Substitutions in a nanobody against bacterial inosine-5'-monophosphate dehydrogenase

The target is bacterial inosine-5'-monophosphate dehydrogenase, possibly a single domain of it.

Target sequence: MNVGHILKAKGADVFTLRPEVSLAEVVQVLAERRIGAIVLVDEAGRVAGIVSERDVVRVLAKFGAGVLEKPIGEAMTVKVKTCSSETAIEEVLAIMTKGRFRHLPVIDGGRLSGIVSIGDVVKTKIEEAEREAEQMREYIAAG

Starting nanobody, numbered sequentially along the chain as shown: DVQLVESGGGLVQPGGSLRLSCAASESLSPRANLAWYRQGPGEQRELVAVILFGSIIAYADSVKGRFTISRDNAKNMVYLLMSNLRPEDTAVYYCNRLPRRPWGQGTQVTVSS

Predicted structure:
Amino acid sequence: MNVGHILKAKGADVFTLRPEVSLAEVVQVLAERRIGAIVLVDEAGRVAGIVSERDVVRVLAKFGAGVLEKPIGEAMTVKVKTCSSETAIEEVLAIMTKGRFRHLPVIDGGRLSGIVSIGDVVKTKIEEAEREAEQMREYIAAG
Amino acid sequence: DVQLVESGGGLVQPGGSLRLSCAASESLSPRANLAWYRQGPGEQRELVAVILFGSIIAYADSVKGRFTISRDNAKNMVYLLMSNLRPEDTAVYYCNRLPRRPWGQGTQVTVSS
């Protein structure tokens, strides 16, 4: 199983914002779209980073409410770690665990093609295990 | 779209307390990002307090420890409890969402000896 399988199942849509936007704009998009992270993409189409709800919480706790009015680059250091559609799910989980990332942008052919979350990975692994268990029950019932 | 109407302002002496209210025209999402702002005479509007994602609360340094933001989802209300008021807290106070929507009328708070 690889990241491409996850994107095929959940969809490849991802919300992006420019790296120059304010933290408040990021917060609004996170809430309106009910998503856990937003990918920052520069004018050339390159991934400049990723901002999560957890990042917002950490920054607010450190700097207070006034930080919401600041551009992202002034409010925090954005992370730049990615994967591809061909990356194995086990490798993605290892990356997320080691780096304490809950989301990774997916890059294929130099372009952003989606986003994967730790929840997506866990869901896929659970569904895989349940499918295998159901196939075994059907085999036994038939036999 | 949600309309937000501020009330509860008035004249108060230094050291006094006042509770501002913000009534929503319809049910607010449990995760709505809500804020109080204020604008003093000749000043730019400033962010005073926020509730983010339904639970994360933060304050401007100038009001921390004196002001408390809260919400009552059953009543579709947002509150700002202001304690130990100072003359520099004199302003029109506004309730809004994040990012900001068109401003309402606001409610005037005047702290004067």

The structures and binding effects described here are plausible, but they were all computed and none was measured.

1. The first design carried arginine 31 to glycine, in CDR1 of the starting nanobody, which served as the first template. The substitution seemed to diminish predicted affinity, so the template stayed as it was. Arg31 had formed a salt bridge with Glu53 of the target, while the model gave no reliable placement for Gly31. Glycine has no side chain and so cannot replace that charge pairing, which probably accounts for the loss.

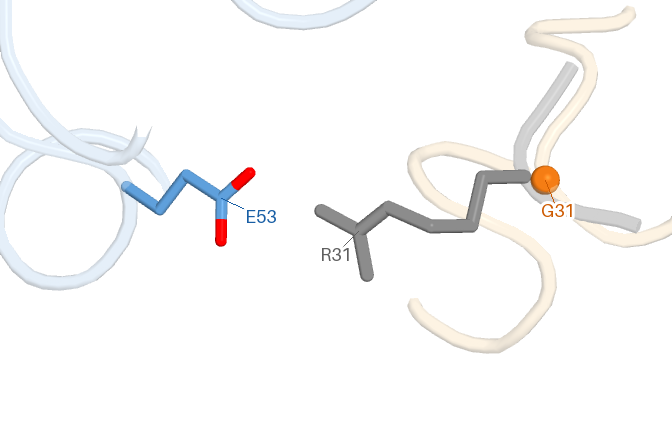
Close-up of arginine 31 to glycine, with the old side chain in gray, the new one in orange and target residue Glu53 in blue. The close-ups each come from a single predicted structure, whose polar contacts are dashed; the description keeps to bonds found in a majority of the models.

2. This design combined two CDR2 substitutions, phenylalanine 53 to histidine and alanine 58 to valine. Relative to the template, the pair seemed to disfavor predicted complex formation with the target, and it was dropped. Phe53 had packed against target Val27, Leu30, Ala31 and Glu53, and Ala58 against target Leu60 and Ala65. Neither replacement could be placed with confidence. Histidine is more polar than phenylalanine and may suit this largely greasy surface less well, although the valine could equally be at fault.

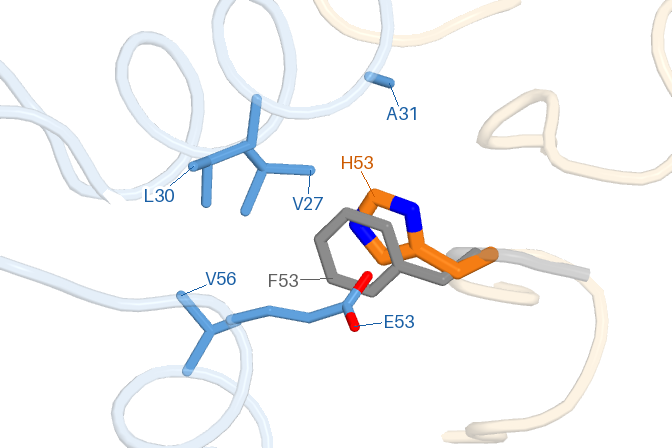
Close-up of phenylalanine 53 to histidine, laid onto the earlier design's pose, with target residues Val27, Leu30, Ala31, Glu53 and Val56.

3. Here alanine 58 to histidine was joined by tyrosine 59 to histidine, its neighbor in CDR2. The modelled interaction made by this variant lost strength against the template, which was kept. Ala58 had sat against target Leu60 and Ala65, and Tyr59 had shared a backbone-to-backbone hydrogen bond with target Ala65. The model was unsure of both histidines. A bulkier, more polar side chain at 58 may fit poorly where a small alanine had packed, but the two changes were not separated.

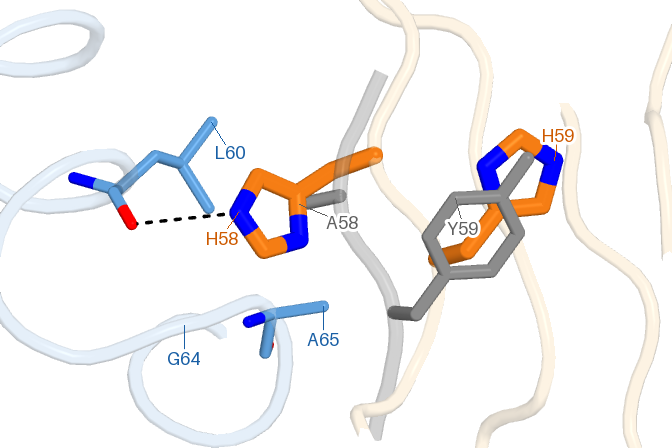
Close-up of alanine 58 to histidine and tyrosine 59 to histidine, with target residues Leu60, Gly64 and Ala65.

4. The next design returned to CDR1 with arginine 31 to phenylalanine. Were the binder to take on this substitution, the predicted result would be a loss of binding, and the template did not change. The salt bridge from Arg31 to target Glu53 was again what stood to be lost, and Phe31 had no dependable position in the model. Phenylalanine is large but uncharged, so it likewise could not pair with the acid.

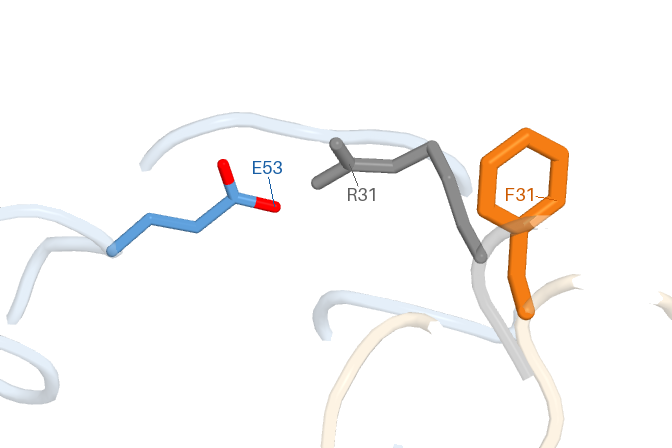
Close-up of arginine 31 to phenylalanine, with target residue Glu53.

5. In CDR3, leucine 98 was changed to methionine. With the template as reference, predicted affinity for the target increased, and Met98 was carried forward. The contacts do not explain the gain. The backbone of Leu98 had hydrogen-bonded to target Gln28, whereas Met98 showed no lasting contact with the target. Methionine is also hydrophobic, but more flexible, so the exchange at least preserved the greasy character of the position.

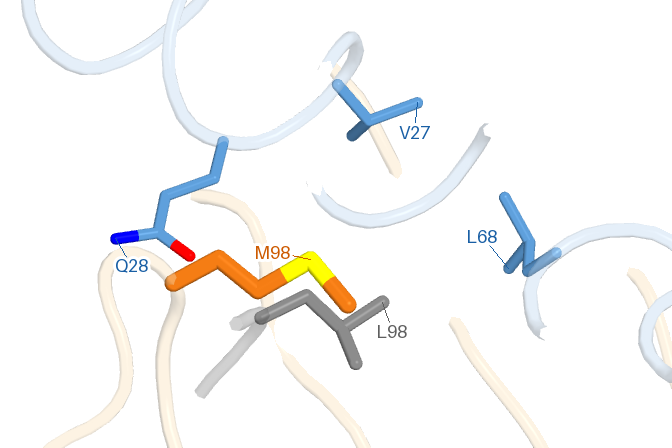
Close-up of leucine 98 to methionine, with target residues Val27, Gln28 and Leu68.

6. This design paired asparagine 33 to arginine in CDR1 with proline 99 to glutamate in CDR3. With both applied to the binder, predicted binding went down sharply, and neither was kept. In the template, Asn33 made only light contact with target Val27 and Ala31, while Pro99 packed against target Gln28 and Glu32. Neither new side chain settled into a trustworthy position. Glutamate would bring a negative charge close to the target's own Glu32, a likely source of repulsion, though the arginine may have contributed.

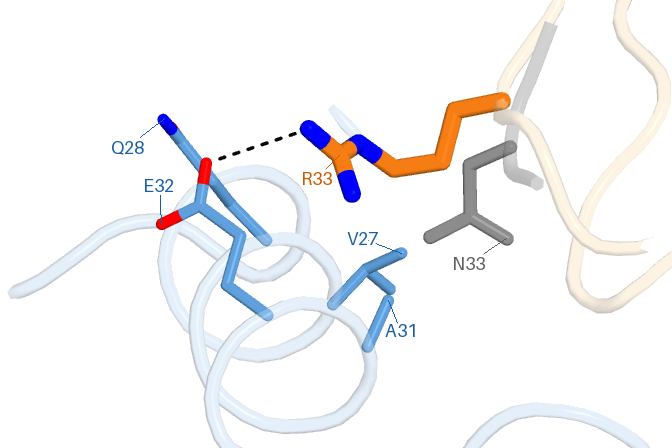
Close-up of asparagine 33 to arginine, with target residues Val27, Gln28, Ala31 and Glu32.

7. Phenylalanine 53 to tyrosine, in CDR2, was combined with arginine 100 to isoleucine, in CDR3. Together they seemed to diminish predicted affinity, and the template was retained. Phe53 had packed on target Leu30 and Glu53; Tyr53 kept Glu53, lost Leu30 and picked up Val57. Residue 100 brushed target Gln28 both before and after. The added hydroxyl of tyrosine may be less welcome beside hydrophobic side chains, but the loss of arginine's charge is an equally open explanation.

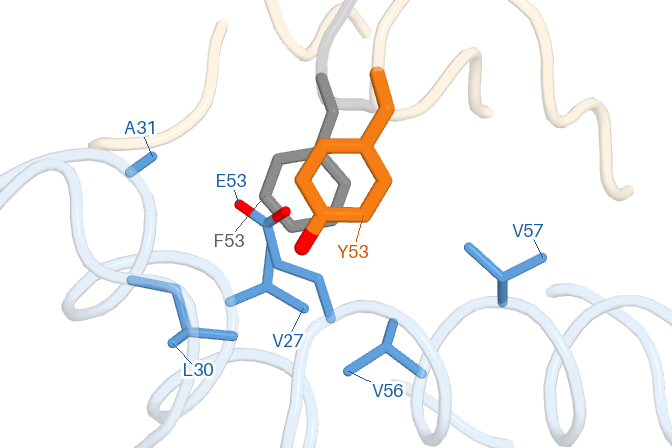
Close-up of phenylalanine 53 to tyrosine, with target residues Val27, Leu30, Ala31, Glu53, Val56 and Val57.

8. Methionine 98 to glutamate was the only substitution in this design. Relative to the template, it seemed to disfavor predicted complex formation strongly, and Met98 remained. Met98 had no lasting target contact to lose, and the model could not position Glu98 reliably. The more likely problem is what was added: a negative charge in a CDR3 loop that lies near target Glu32.

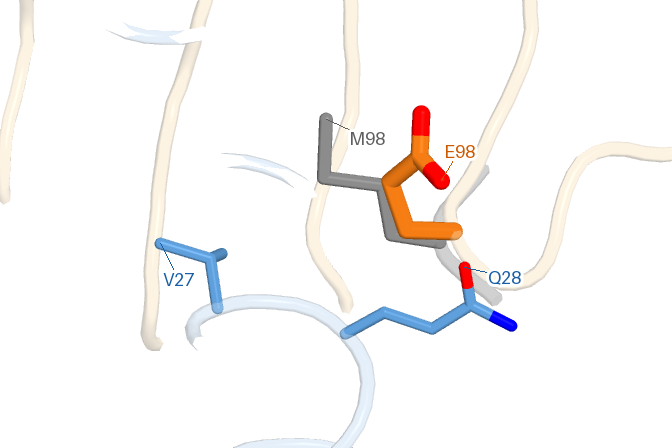
Close-up of methionine 98 to glutamate, with target residues Val27 and Gln28.

9. Two CDR2 residues changed here, leucine 52 to threonine and alanine 58 to serine. The modelled interaction made by this variant lost a great deal of strength against the template, which stood. Leu52 had been buried against target Val27, Leu60 and Leu68, and Ala58 against target Leu60 and Ala65. Neither replacement had a confident placement. Both introduced a hydroxyl into a hydrophobic patch, a plausible cause of the drop, with no way to divide it between them.

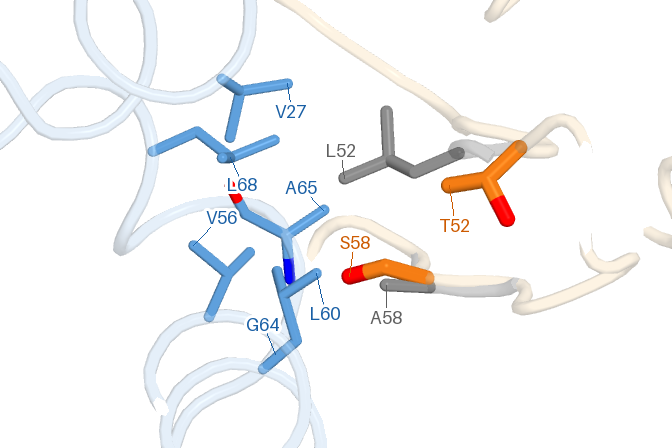
Close-up of alanine 58 to serine and leucine 52 to threonine, laid onto the earlier design's pose, with target residues Val27, Val56, Leu60, Gly64, Ala65 and Leu68.

10. Alanine 58 to leucine was coupled with tyrosine 59 to leucine. Were the binder to take on both, the predicted result would be a severe loss of binding, and the template was unchanged. Ala58 had packed on target Leu60 and Ala65, next to the backbone pairing of Tyr59 with Ala65. The model placed neither leucine convincingly. Leucine 58 is hydrophobic, so polarity cannot be the objection there; its size might be, if the space beside Ala65 is tight.

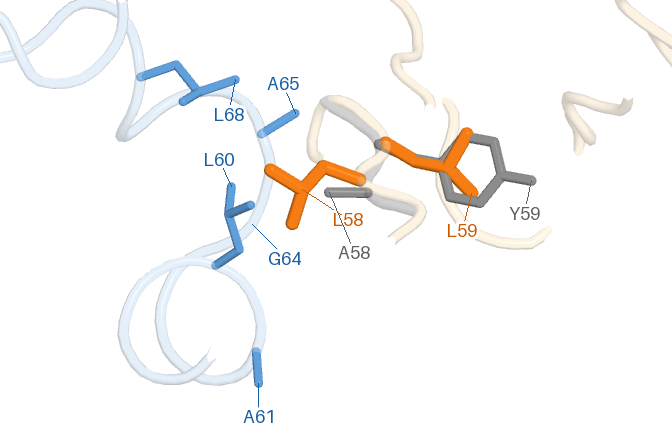
Close-up of alanine 58 to leucine and tyrosine 59 to leucine, laid onto the earlier design's pose, with target residues Leu60, Ala61, Gly64, Ala65 and Leu68.

11. This design joined arginine 31 to proline, in CDR1, with leucine 52 to isoleucine, in CDR2. With the template as reference, predicted affinity for the target increased, and both substitutions were carried forward. By this stage Arg31 no longer held a steady contact, so its salt bridge was not there to lose; Pro31 packed on target Ala31. Ile52 kept target Val27 and Leu60 but gave up Leu68, while the binder's Phe53 gained target Val56. Added hydrophobic contact may have helped, but the pair cannot be untangled.

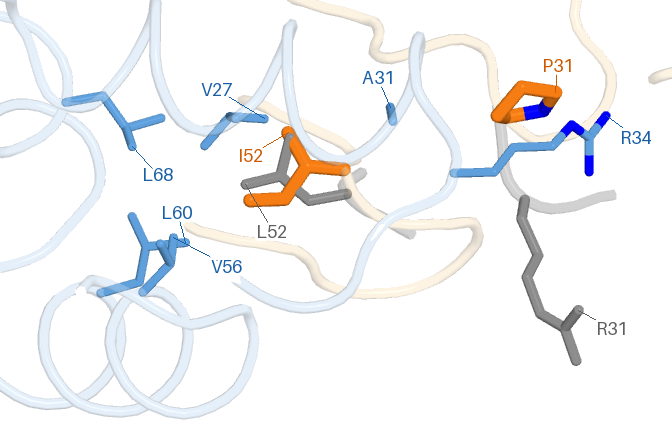
Close-up of leucine 52 to isoleucine and arginine 31 to proline, with target residues Val27, Ala31, Arg34, Val56, Leu60 and Leu68.

12. Isoleucine 52 to phenylalanine was tested alongside tyrosine 59 to asparagine, both in CDR2. With the two applied to the binder, predicted binding went down steeply, and neither was adopted. Ile52 had packed on target Val27 and Leu60, and Tyr59 had kept its backbone hydrogen bond with target Ala65. No reliable position emerged for Phe52 or Asn59. A bulky aromatic ring may not fit where the compact isoleucine did, although this design alone could not clear the asparagine.

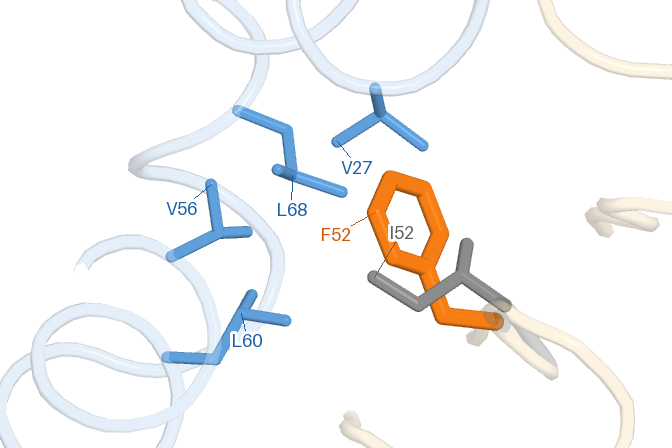
Close-up of isoleucine 52 to phenylalanine, laid onto the earlier design's pose, with target residues Val27, Val56, Leu60 and Leu68.

13. Phenylalanine 53 to tryptophan was combined with tyrosine 59 to glycine. The pair seemed to diminish predicted affinity, and the template held. On paper the contacts looked good: Trp53 kept the target partners of Phe53, added Ala31, and its side chain hydrogen-bonded to the backbone of target Val27. Gly59 retained the backbone pairing with target Ala65, and the binder's Val50 gained that same alanine. Only the packing of Ile56 on target Val57 disappeared, so the contacts do not convincingly explain the result.

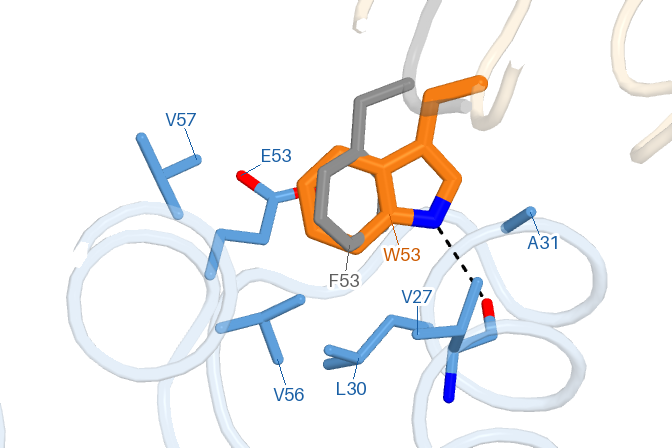
Close-up of phenylalanine 53 to tryptophan, with target residues Val27, Leu30, Ala31, Glu53, Val56 and Val57.

14. Isoleucine 52 to methionine stood alone in this design. Relative to the template, it seemed to disfavor predicted complex formation by a wide margin, and Ile52 stayed. Isoleucine had packed against target Val27 and Leu60; methionine could not be placed with confidence. Both are hydrophobic, so the difference may lie in shape, with methionine's long, flexible chain filling the space less well than a compact, branched one.

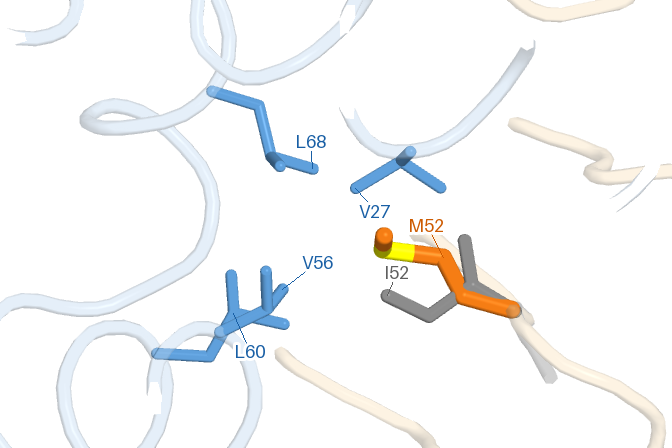
Close-up of isoleucine 52 to methionine, with target residues Val27, Val56, Leu60 and Leu68.

15. Phenylalanine 53 to histidine appeared again, this time with alanine 58 to isoleucine. The modelled interaction made by this variant lost much strength against the template, which was kept. Phe53 had covered target Val27, Leu30, Glu53 and Val56, and Ala58 had packed on target Leu60 and Ala65. Both new side chains lacked a dependable placement. Exchanging a greasy ring for a more polar one probably cost hydrophobic contact, but the bulk of isoleucine 58 may have mattered as much.

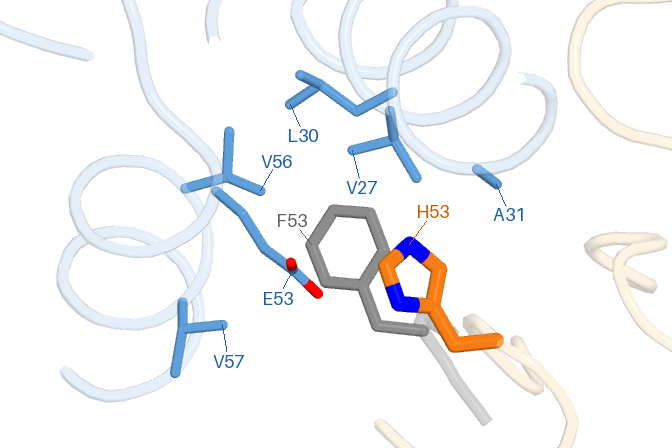
Close-up of phenylalanine 53 to histidine, with target residues Val27, Leu30, Ala31, Glu53, Val56 and Val57.

16. Tyrosine 59 to asparagine returned, now with proline 99 to alanine in CDR3. Were the binder to take on both, the predicted result would be an improvement in binding, and they joined the template. Asn59 preserved the backbone hydrogen bond with target Ala65. Ala99 only grazed target Gln28, where Pro99 had packed, but the backbone of neighboring Met98 now hydrogen-bonded to Gln28, while Met98 lost its packing on target Leu68. That new bond may have contributed; the share of each substitution is unknown.

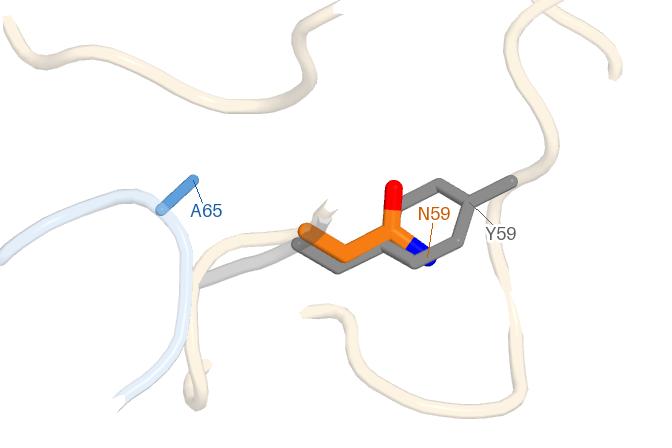
Close-up of tyrosine 59 to asparagine, with target residue Ala65.

17. Phenylalanine 53 was changed to isoleucine, with nothing else altered. With the template as reference, predicted affinity for the target decreased, and Phe53 was retained. The phenylalanine had packed on target Val27, Leu30, Glu53, Val56 and Val57; Ile53 held only Leu30 and Glu53, though the binder's Ile56 gained Glu53. Isoleucine is hydrophobic but smaller and not aromatic, so it probably covered too little of this surface.

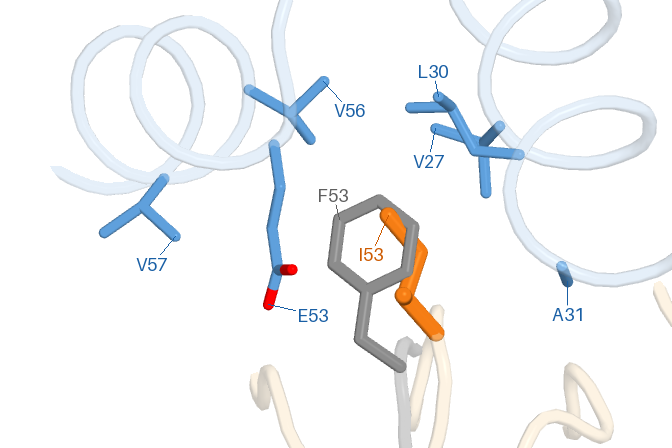
Close-up of phenylalanine 53 to isoleucine, with target residues Val27, Leu30, Ala31, Glu53, Val56 and Val57.

18. Asparagine 33 to valine, in CDR1, was paired with arginine 100 to leucine, in CDR3. With both applied to the binder, predicted binding went down, and the template was not replaced. Val33 packed on target Val27 and Gln28, which Asn33 had only touched. Arg100, however, had packed on Gln28 and formed a salt bridge with target Glu32, and Leu100 made no lasting contact. Met98 regained target Leu68 but lost its backbone bond to Gln28. Losing the charge pairing is the likeliest cost, though not an isolated one.

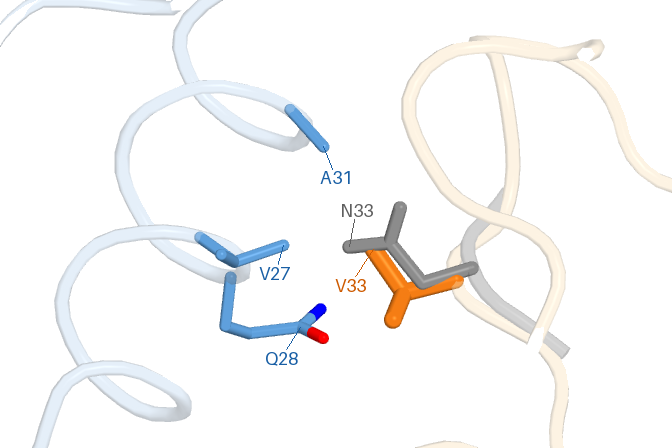
Close-up of asparagine 33 to valine, with target residues Val27, Gln28 and Ala31.

The overall best was therefore the design that introduced Asn59 and Ala99, on top of Met98, Pro31 and Ile52. It was predicted to bind far better than the starting nanobody, with moderate confidence in its modelled interface.

Final nanobody sequence: DVQLVESGGGLVQPGGSLRLSCAASESLSPPANLAWYRQGPGEQRELVAVIIFGSIIANADSVKGRFTISRDNAKNMVYLLMSNLRPEDTAVYYCNRMARRPWGQGTQVTVSS

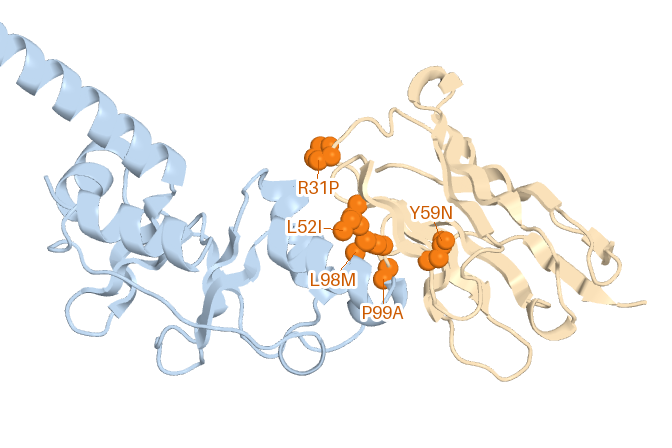
The whole final complex, with the target in pale blue, the binder in pale orange and the side chains that differ from the start shown as orange spheres.

The predictions favor a binder that lays a hydrophobic CDR2 across the target's helices and frames it with a few polar contacts. Position 52 should be a compact, branched aliphatic residue facing target Val27 and Leu60: isoleucine was accepted alongside Pro31, methionine alone was much worse, and threonine and phenylalanine failed in pairs. Position 53 favors phenylalanine, which spans target Val27, Leu30, Glu53, Val56 and Val57; isoleucine alone was worse, and histidine, tyrosine and tryptophan did poorly in company. Alanine looks best at 58, against target Leu60 and Ala65, although each replacement there was tested with a partner. Position 59 matters chiefly through its backbone bond to target Ala65, and asparagine is acceptable there in the right context. Leu47, Val50 and Ile56 add hydrophobic contacts but were never varied.

In CDR3, methionine suits position 98, and arginine at 100 can pair with target Glu32, though its value was never isolated. Negative charge is best avoided in this loop: glutamate at 98 was strongly unfavorable by itself, and at 99 it failed together with a change at 33. In CDR1, position 31 depends on context. Arginine outperformed glycine and phenylalanine while it paired with target Glu53, yet proline was accepted, along with Ile52, once that contact had faded.